# Nanobody substitutions against a Microcystis carrier domain-containing protein

The target is a carrier domain-containing protein from Microcystis.

Target sequence, possibly a single domain of the protein: MTPQDPYRIKLNDLIREGISDPAIVLTADLHLEEDLGIDSLDKWELLARIEKEFNISLGWESLQKVDTVRSLYDIVSDALNNL

Starting nanobody, numbered sequentially along the chain: QVQLVESGGGLVQAGDSLRLSCAASGRIDDNWLMAWFRQAPGKEREFVAAIIWGGGFTYYADSVRGRFTISKDNAKNTVNLRMNSLKSEDTAIYYCAARKDGTFLSVRRPEAYDYWGQGTQVTVSS

Predicted structure:
């Protein structure tokens, strides 16, 4: 499935910046911490970059929801739809 | 209006532990971010740790991660900073700060915080 949504392309770029292993293929089912090594500090920084890139405000509760790459897609999609 | 008062500072030796407390007078809601900053002589105020009042998620500066723990006490309306394995470079005036709402982007920036305490001195001798 090709990424048809412009926000997913940019979001994948932001996620990729946090990955230490360049060989990992980014897929929606991967867990940010366990599969990609993005810990709680990195999640906070990632959400900050997302807010800046998309000019949106994510709620503090986003930290509870962030688990997989798909959860980030969902969080960002929801925030963009509420603009 | 919120007023913040820090306590618990003092003179300790390297390797010691110390616990700072920040008492808030006024309403702290779930959408508040509470933080500790510190300022050493001749340096700019630097971020130490933050806690989101709702849910209790924490965030730490790299220099203190693993040694310091920020926590909150809803019943006492306080934010605490437990400092273990203190080093001479931890010597500073420690400030409690707060803001209503905010972004993840601004957590480290002192300019983003609306309320500040008077500070409490921590001095770590080697």
């Amino acid at each position: 499935m090709t990424p048809q949504d412009p926000y997913r392309i940019k979001l994948n770029d932001l996620i990729r910046e946090g990955i230490s292993d360049p060989a990992i293929v980014l897929t929606a089912d991967l867990h940010l911490e366990e599969d990609l090594g993005i810990d709680s500090l990195d999640k906070w920084e990632l959400l900050a970059r997302i807010e800046k890139e998309f000019n949106i405000s994510l709620g503090w509760e986003s930290l509870q929801k962030v688990d997989t790459v798909r959860s980030l897609y969902d969080i960002v999609s929801d925030a963009l739809n509420n603009l | 209006q919120v007023q913040l008062v820090e306590s618990g500072g003092g003179l300790v030796q390297a390797g010691d532990s110390l616990r700072l407390s920040c008492a808030a007078s006024g309403r702290i809601d779930d959408n508040w971010l509470m933080a500790w900053f510190r300022q050493a002589p001749g340096k700019e105020r630097e971020f130490v740790a933050a806690i989101i009042w709702g849910g209790g998620f924490t965030y730490y500066a790299d220099s203190v991660r693993g040694r310091f723990t920020i926590s909150k006490d809803n019943a006492k309306n306080t934010v605490n900073l437990r400092m273990n394995s203190l080093k001479s470079e931890d010597t500073a005036i420690y400030y409690c700060a707060a803001r209503k709402d905010g972004t993840f982007l601004s957590v480290r920036r002192p300019e983003a915080y609306d309320y500040w305490g008077q500070g409490t001195q921590v001095t770590v001798s080697s």

All structures and binding outcomes here are computed predictions, with no experimental measurements behind them.

## Mutant 1: Leu33Tyr/Phe104Trp/Val107Tyr

In the starting binder, Leu33 of CDR1 rested on target Trp60, and Val107 of CDR3 on target Trp44. CDR3's Phe104 lay among target Trp44, Leu47, Ala48, Glu51, Leu58, Gly59, Trp60 and Leu63, with backbone hydrogen bonds to Trp44 and Glu51.

With Leu33Tyr/Phe104Trp/Val107Tyr, the binder was predicted to underperform the parent sequence. No reliable binding arrangement emerged. The larger side chains may have crowded the interface, but none could be blamed individually.

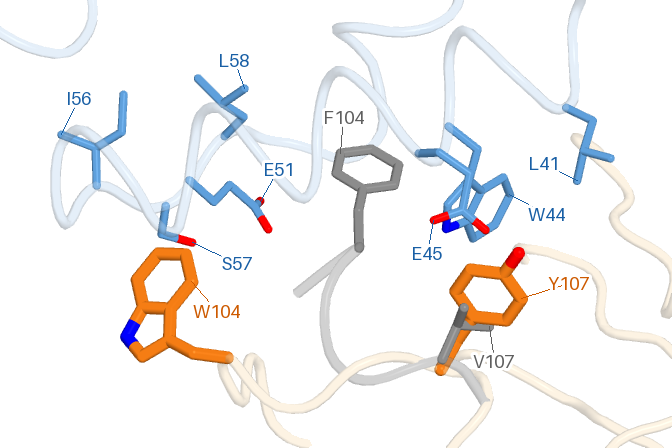
Phe104Trp and Val107Tyr laid onto the parent's pose near target Trp44 and Glu51, with old side chains gray, new ones orange and target residues blue. These views use one predicted model apiece and draw its polar contacts as dashes; a bond that most other predictions lack is treated as absent in the text.

## Mutant 2: Asn31Ser

Binder Asn31, in CDR1, only grazed target Trp60. Asn31Ser is worth a look because it left predicted binding about where it was. The serine made a backbone hydrogen bond to Trp60, but a new contact need not bring a net gain, and the parent sequence was kept.

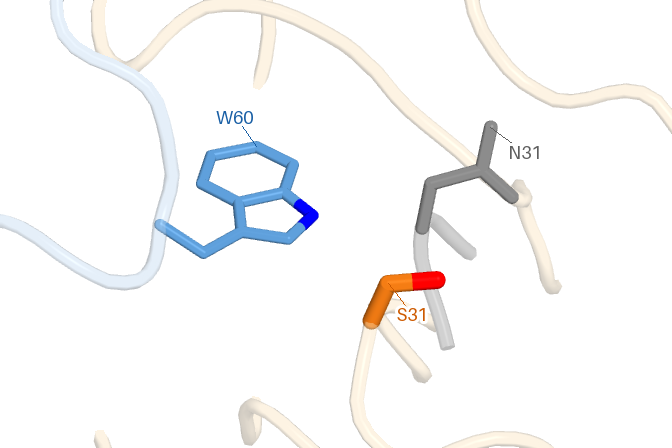
Asn31Ser beside target Trp60.

## Mutant 3: Asp30Ile/Leu33Pro/Phe104Val

Binder Asp30, in CDR1, brushed target Trp60, Leu33 packed against it, and Phe104 occupied its largely hydrophobic pocket on the target. The modelled interface after Asp30Ile/Leu33Pro/Phe104Val was plausibly less stable, and the binder could not be placed with confidence. Valine may have underfilled the pocket, or proline may have distorted CDR1; the combined change could not separate these possibilities.

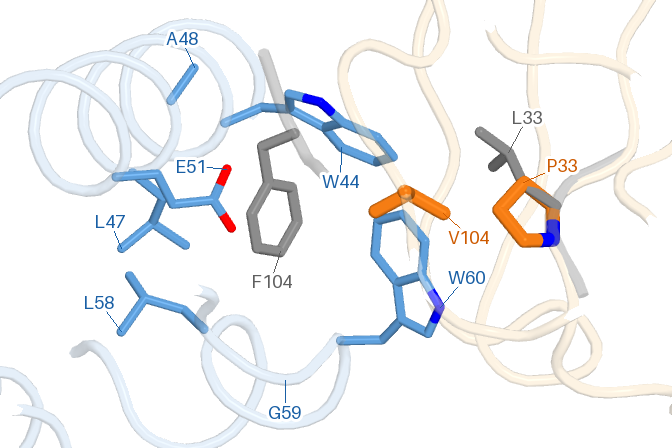
Phe104Val and Leu33Pro laid onto the parent's pose near target Trp44, Leu47 and Trp60.

## Mutant 4: Gly102Ala

Binder Gly102, in CDR3, made glancing contact with target Ser57 and Trp60. Carrying Gly102Ala, the binder fell short of the parent sequence in prediction, and its position was uncertain. Glycine permits backbone angles that other residues disfavor, so even a methyl group may have disturbed the loop leading to binder Phe104.

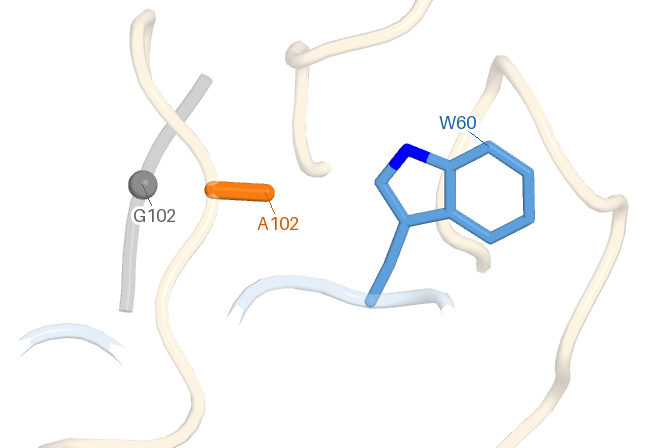
Gly102Ala near target Trp60.

## Mutant 5: Ile52Phe

Binder Ile52, in CDR2, packed against target Trp44 and Trp60. Ile52Phe is worth a look because it greatly improved predicted binding, and this mutant became the parent sequence.

Phenylalanine touched the same tryptophans, while binder Asp30 settled against Trp60 and binder Phe104 lost contact with it. A broad, flat ring probably fitted against the indole rings better than a branched aliphatic chain had.

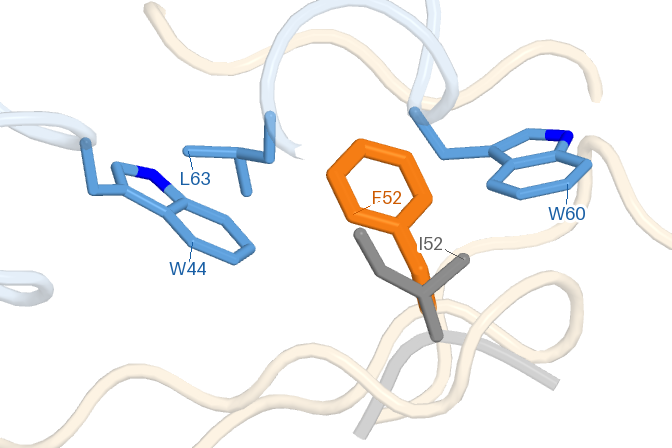
Ile52Phe among target Trp44, Trp60 and Leu63.

## Mutant 6: Leu105Ile

In the new parent, CDR3's Leu105 lay against target Glu51 and Lys52, with a backbone hydrogen bond to Glu51. After Leu105Ile, the computed interface was plausibly less stable. Isoleucine kept the hydrogen bond but packed on target Ala48 instead. Branching closer to the backbone may have cost it leucine's reach along the target helix.

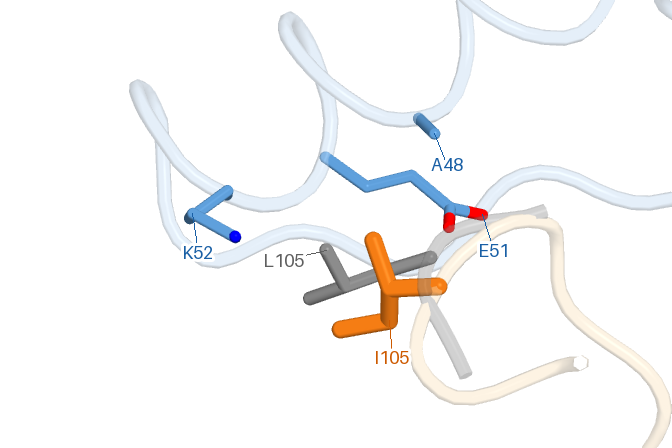
Leu105Ile beside target Ala48, Glu51 and Lys52.

## Mutant 7: Gly55Ala

Binder Gly55, within a run of glycines in CDR2, skimmed target Trp60. With Gly55Ala, the binder was predicted to perform far below the parent sequence, and no dependable complex was obtained. So slight a contact hardly explained the loss; the turn may have needed glycine's flexibility.

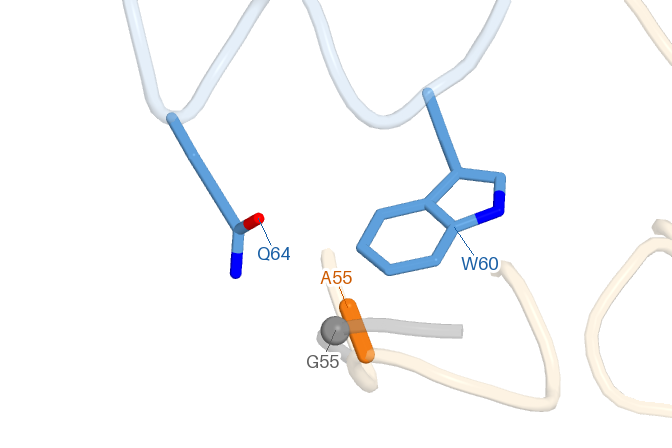
Gly55Ala near target Trp60 and Gln64.

## Mutant 8: Leu105Arg

Binder Leu105 again started out packed against target Glu51 and Lys52. Leu105Arg is worth a look because it severely impaired predicted binding, leaving the binder's placement unresolved. Arginine might have paired with Glu51, but it also brought positive charge near Lys52. Together with the isoleucine result, this suggested that leucine's shape and neutrality both suited the spot.

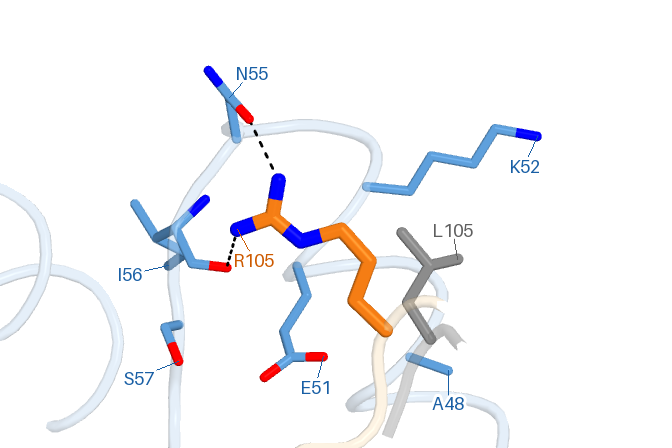
Leu105Arg near target Ala48, Glu51 and Lys52.

## Mutant 9: Phe52Pro

Binder Phe52 lay against target Trp44 and Trp60. The predicted interface after Phe52Pro was plausibly far less stable, with no trustworthy pose. Proline removed the aromatic surface and constrained the CDR2 backbone, and either effect could have mattered.

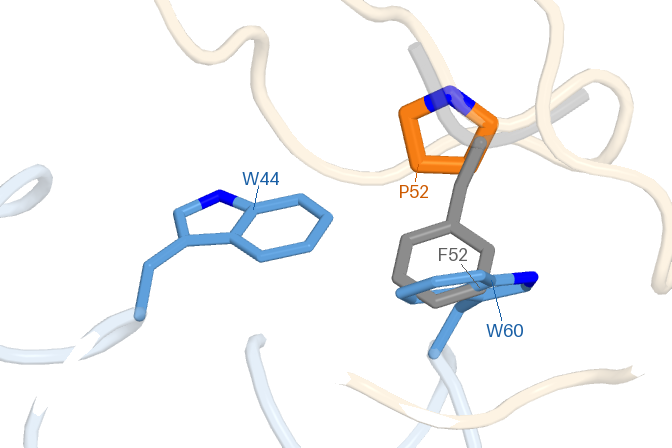
Phe52Pro beside target Trp44 and Trp60.

## Mutant 10: Phe52Leu

This substitution put leucine where binder Phe52 met target Trp44 and Trp60. The Phe52Leu binder was computed to underperform the parent sequence by a wide margin, and it found no convincing position on the target. Hydrophobicity alone was apparently no replacement for the ring.

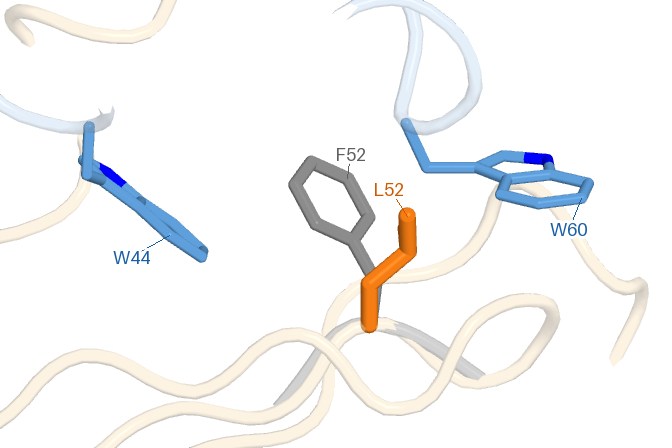
Phe52Leu laid onto the parent's pose beside target Trp44 and Trp60.

## Mutant 11: Thr58Pro

Binder Thr58, in CDR2, scarcely reached target Trp44. Thr58Pro is worth a look because it improved predicted binding, and it joined Ile52Phe in the parent sequence.

Proline itself only brushed target Leu41 and Trp44, but other binder residues shifted. Asn31 hydrogen-bonded to the backbone of target Trp60, Phe52 reached target Leu63, and Phe57 exchanged target Gln64 for Ser40. Proline may have acted indirectly, holding CDR2 in a shape that presented its aromatic rings well.

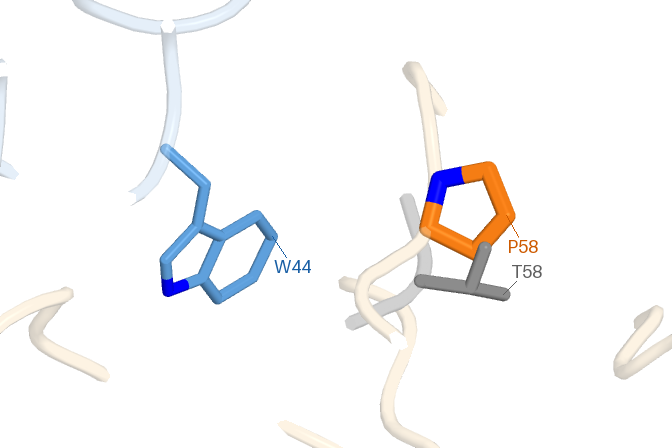
Thr58Pro near target Trp44.

## Mutant 12: Asp30Tyr/Tyr59Arg/Leu105Val

Binder Asp30 rested on target Trp60, and Leu105 on target Glu51 and Lys52. CDR2's Tyr59 packed against target Leu41, Trp44 and Glu45, hydrogen-bonding to the glutamate. After Asp30Tyr/Tyr59Arg/Leu105Val, the modelled interface was plausibly much less stable.

Arg59 formed a salt bridge with Glu45 and still touched Leu41 and Trp44. However, Tyr30 only grazed Trp60, Val105 traded Lys52 for Ala48, and binder Asn31 lost its hydrogen bond. The salt bridge apparently could not offset the other changes, although no substitution was isolated as the cause.

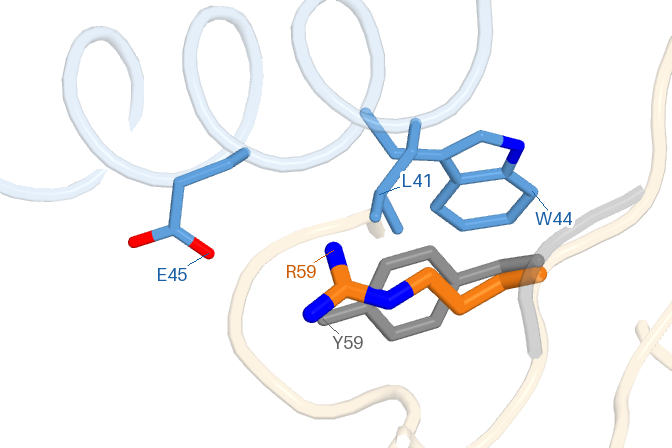
Tyr59Arg beside target Leu41, Trp44 and Glu45.

## Mutant 13: Phe52Val

In the current parent, binder Phe52 contacted target Trp44, Gly59, Trp60 and Leu63. With Phe52Val, the binder was predicted to fall far behind the parent sequence.

Valine kept the tryptophans but missed Gly59 and Leu63. Binder Leu33 and Phe104 moved against Trp60, while Asp30 and Asn31 lost their hold on it. The small side chain probably left space that this rearrangement filled poorly.

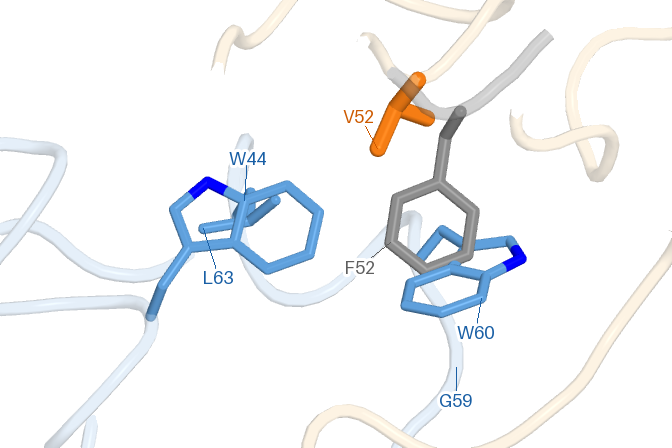
Phe52Val among target Trp44, Gly59, Trp60 and Leu63.

## Mutant 14: Asp30Trp

Binder Asp30 packed on target Trp60. Asp30Trp is worth a look because it made little difference to predicted binding, so the parent sequence stayed. The new ring hardly met Trp60, and binder Asn31 lost its hydrogen bond to that residue's backbone. An aromatic side chain seemingly added little at this edge of the interface.

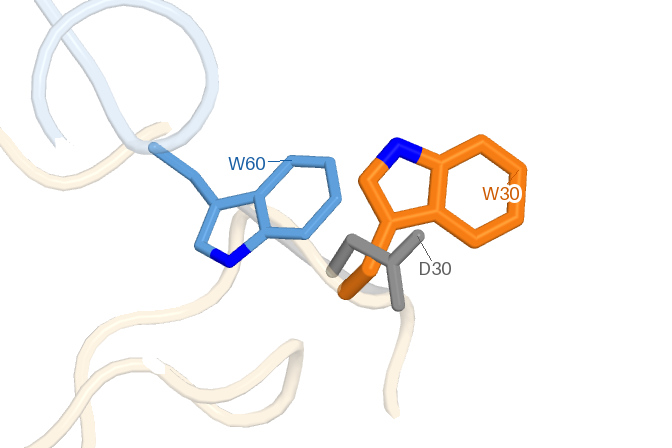
Asp30Trp near target Trp60.

## Mutant 15: Phe52Gly

Glycine replaced binder Phe52, whose ring spanned target Trp44, Gly59, Trp60 and Leu63. The computed interface after Phe52Gly was plausibly far less stable.

Glycine retained only a faint contact with Trp60. Binder Phe57 gained a backbone hydrogen bond to Trp44 but stopped packing on it, and CDR1 rearranged around Trp60. These adjustments probably could not make up for the missing side chain.

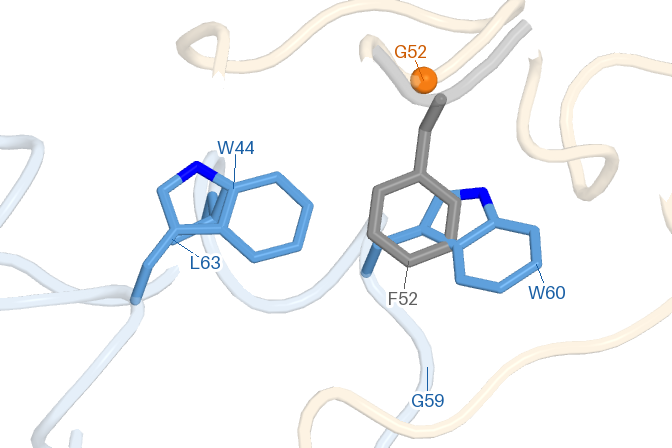
Phe52Gly with target Trp44, Gly59, Trp60 and Leu63.

## Mutant 16: Gly102Trp

In this parent, binder Gly102 lightly touched target Leu58 and Gly59. Given Gly102Trp, the binder was predicted to underperform the parent sequence severely.

It adopted a different pose, with the tryptophan against target Glu17, Gly18, Glu45, Leu46 and Arg49 and hydrogen-bonded to the backbone of Leu14. As with alanine, the original arrangement seemed unable to accommodate a side chain here.

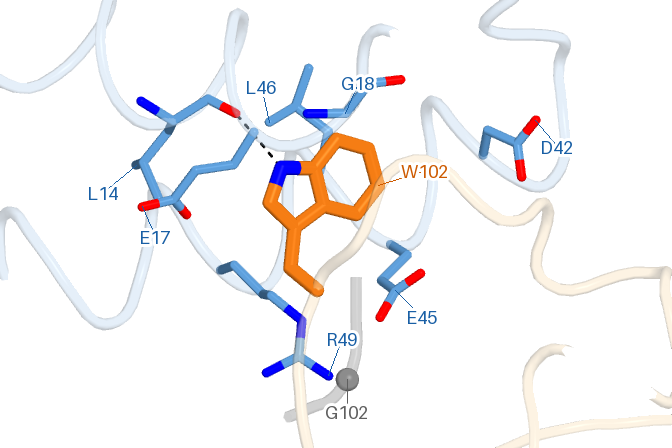
Gly102Trp near target Leu14, Glu17, Glu45 and Arg49, with the old binder laid onto the new pose.

## Mutant 17: Phe52Leu

Leucine was tried again, now alongside Pro58, where binder Phe52 touched target Trp44, Gly59, Trp60 and Leu63. Phe52Leu is worth a second look because it sharply impaired predicted binding in this background too.

Leucine packed only on Trp60. Binder Pro58 gained a backbone hydrogen bond to Trp44, but Asp30 and Asn31 lost their Trp60 contacts. Of the residues tried at position 52, only phenylalanine appeared to have the size and shape to fill the site.

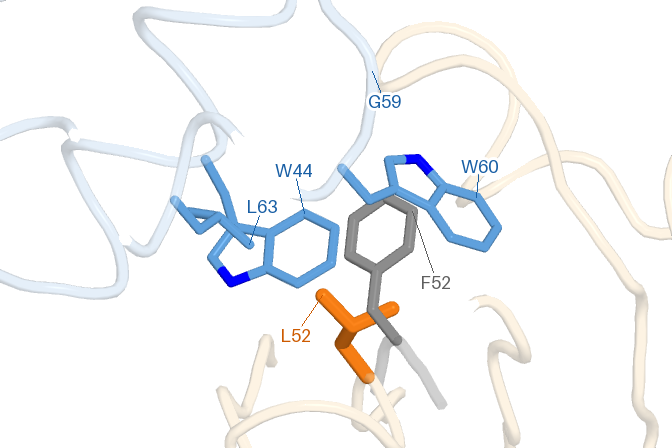
Phe52Leu among target Trp44, Gly59, Trp60 and Leu63.

## Mutant 18: Asn31Ser/Gly56Trp/Phe104Pro

Binder Asn31 hydrogen-bonded to the backbone of target Trp60, and CDR2's Gly56 skirted target Leu63 and Gln64. Phe104 filled its pocket, with backbone hydrogen bonds to target Trp44 and Glu51. After Asn31Ser/Gly56Trp/Phe104Pro, the predicted interface was plausibly as stable as before, and the parent sequence was retained.

Ser31 merely grazed Trp60. Pro104 lost those backbone bonds and its contacts with target Glu51, Leu58 and Gly59. Meanwhile, Trp56 packed on target Trp44, Leu47, Trp60 and Leu63 and hydrogen-bonded to the Leu63 backbone, and binder Thr103 hydrogen-bonded to Glu51. Gains and losses may have cancelled, with a ring from CDR2 covering some of the surface that CDR3's ring had covered.

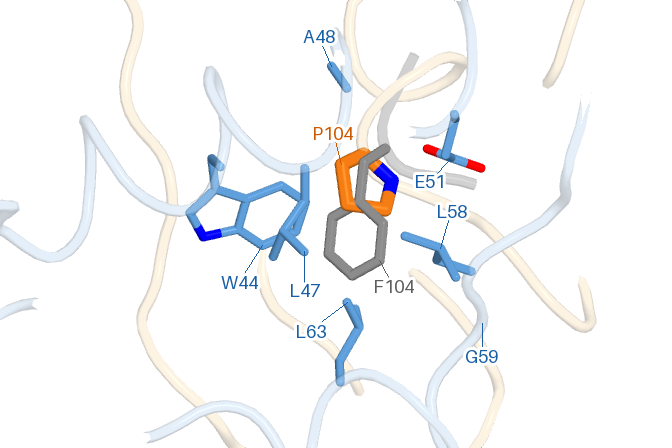
Phe104Pro among target Trp44, Leu47, Ala48 and Leu63.

## Mutant 19: Asn31Arg/Arg99Val/Phe104Tyr

Binder Asn31 hydrogen-bonded to the backbone of target Trp60, CDR3's Arg99 had no lasting target contact, and Phe104 sat among target Trp44, Leu47, Ala48, Glu51, Leu58, Gly59 and Leu63. With Asn31Arg/Arg99Val/Phe104Tyr, the binder was predicted to outperform the parent sequence, and all three substitutions were kept.

Arg31 packed on Trp60, while Val99 made no steady contact. Tyr104 preserved the ring's packing, reached target Ser62 and hydrogen-bonded to the Gly59 backbone. Its own backbone remained bonded to Glu51 but no longer to Trp44, and binder Leu105 stopped packing on Glu51. Tyrosine's hydroxyl plausibly suited the pocket's polar rim, but the gain could be credited only to the combination.

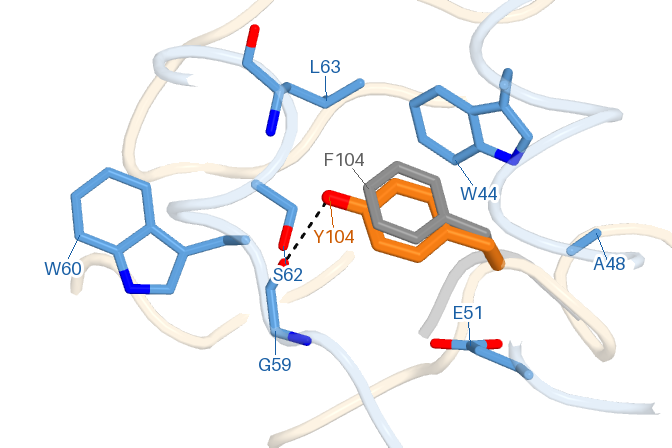
Phe104Tyr among target Trp44, Glu51, Gly59, Ser62 and Leu63.

## What the predictions favor against this target

The best design carried Asn31Arg/Ile52Phe/Thr58Pro/Arg99Val/Phe104Tyr. Its interface was modelled with confidence, and it was predicted to bind far better than the starting nanobody.

Final sequence: QVQLVESGGGLVQAGDSLRLSCAASGRIDDRWLMAWFRQAPGKEREFVAAIFWGGGFPYYADSVRGRFTISKDNAKNTVNLRMNSLKSEDTAIYYCAAVKDGTYLSVRRPEAYDYWGQGTQVTVSS

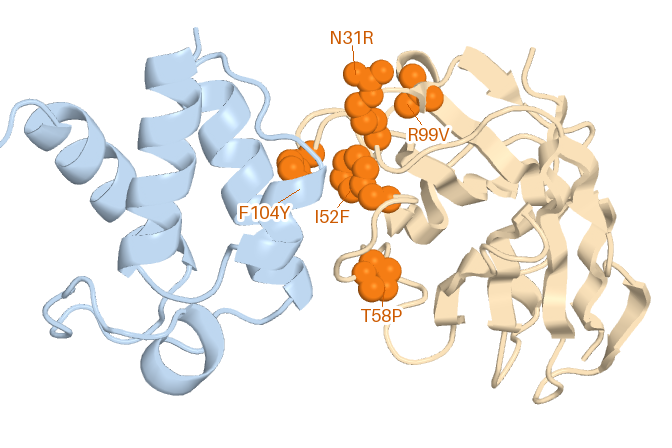
The whole final complex, with the target pale blue, the binder pale orange and side chains that differ from the start as orange spheres.

The predictions favored aromatic coverage of the mostly helical surface around target Trp44, Trp60 and Leu63. The clearest preference was for phenylalanine at binder position 52. Tyr104 filled the adjoining pocket and bonded to the Gly59 backbone, although proline there was tolerated in a mutant that also carried Trp56. Binder Phe57 and Val107 added packing on Trp44, and Pro58 probably helped by shaping CDR2.

Around this core, the favored design kept binder Tyr59 and Arg108 paired with target Glu45, by hydrogen bond and salt bridge respectively. It also kept Leu105 against target Lys52, with its backbone bonded to Glu51. Binder positions 30 and 31, beside target Trp60, appeared more permissive.

The predictions argued against small or aliphatic residues at binder position 52, isoleucine or arginine at 105, and adding a side chain at Gly55 or Gly102, where even alanine weakened modelled binding.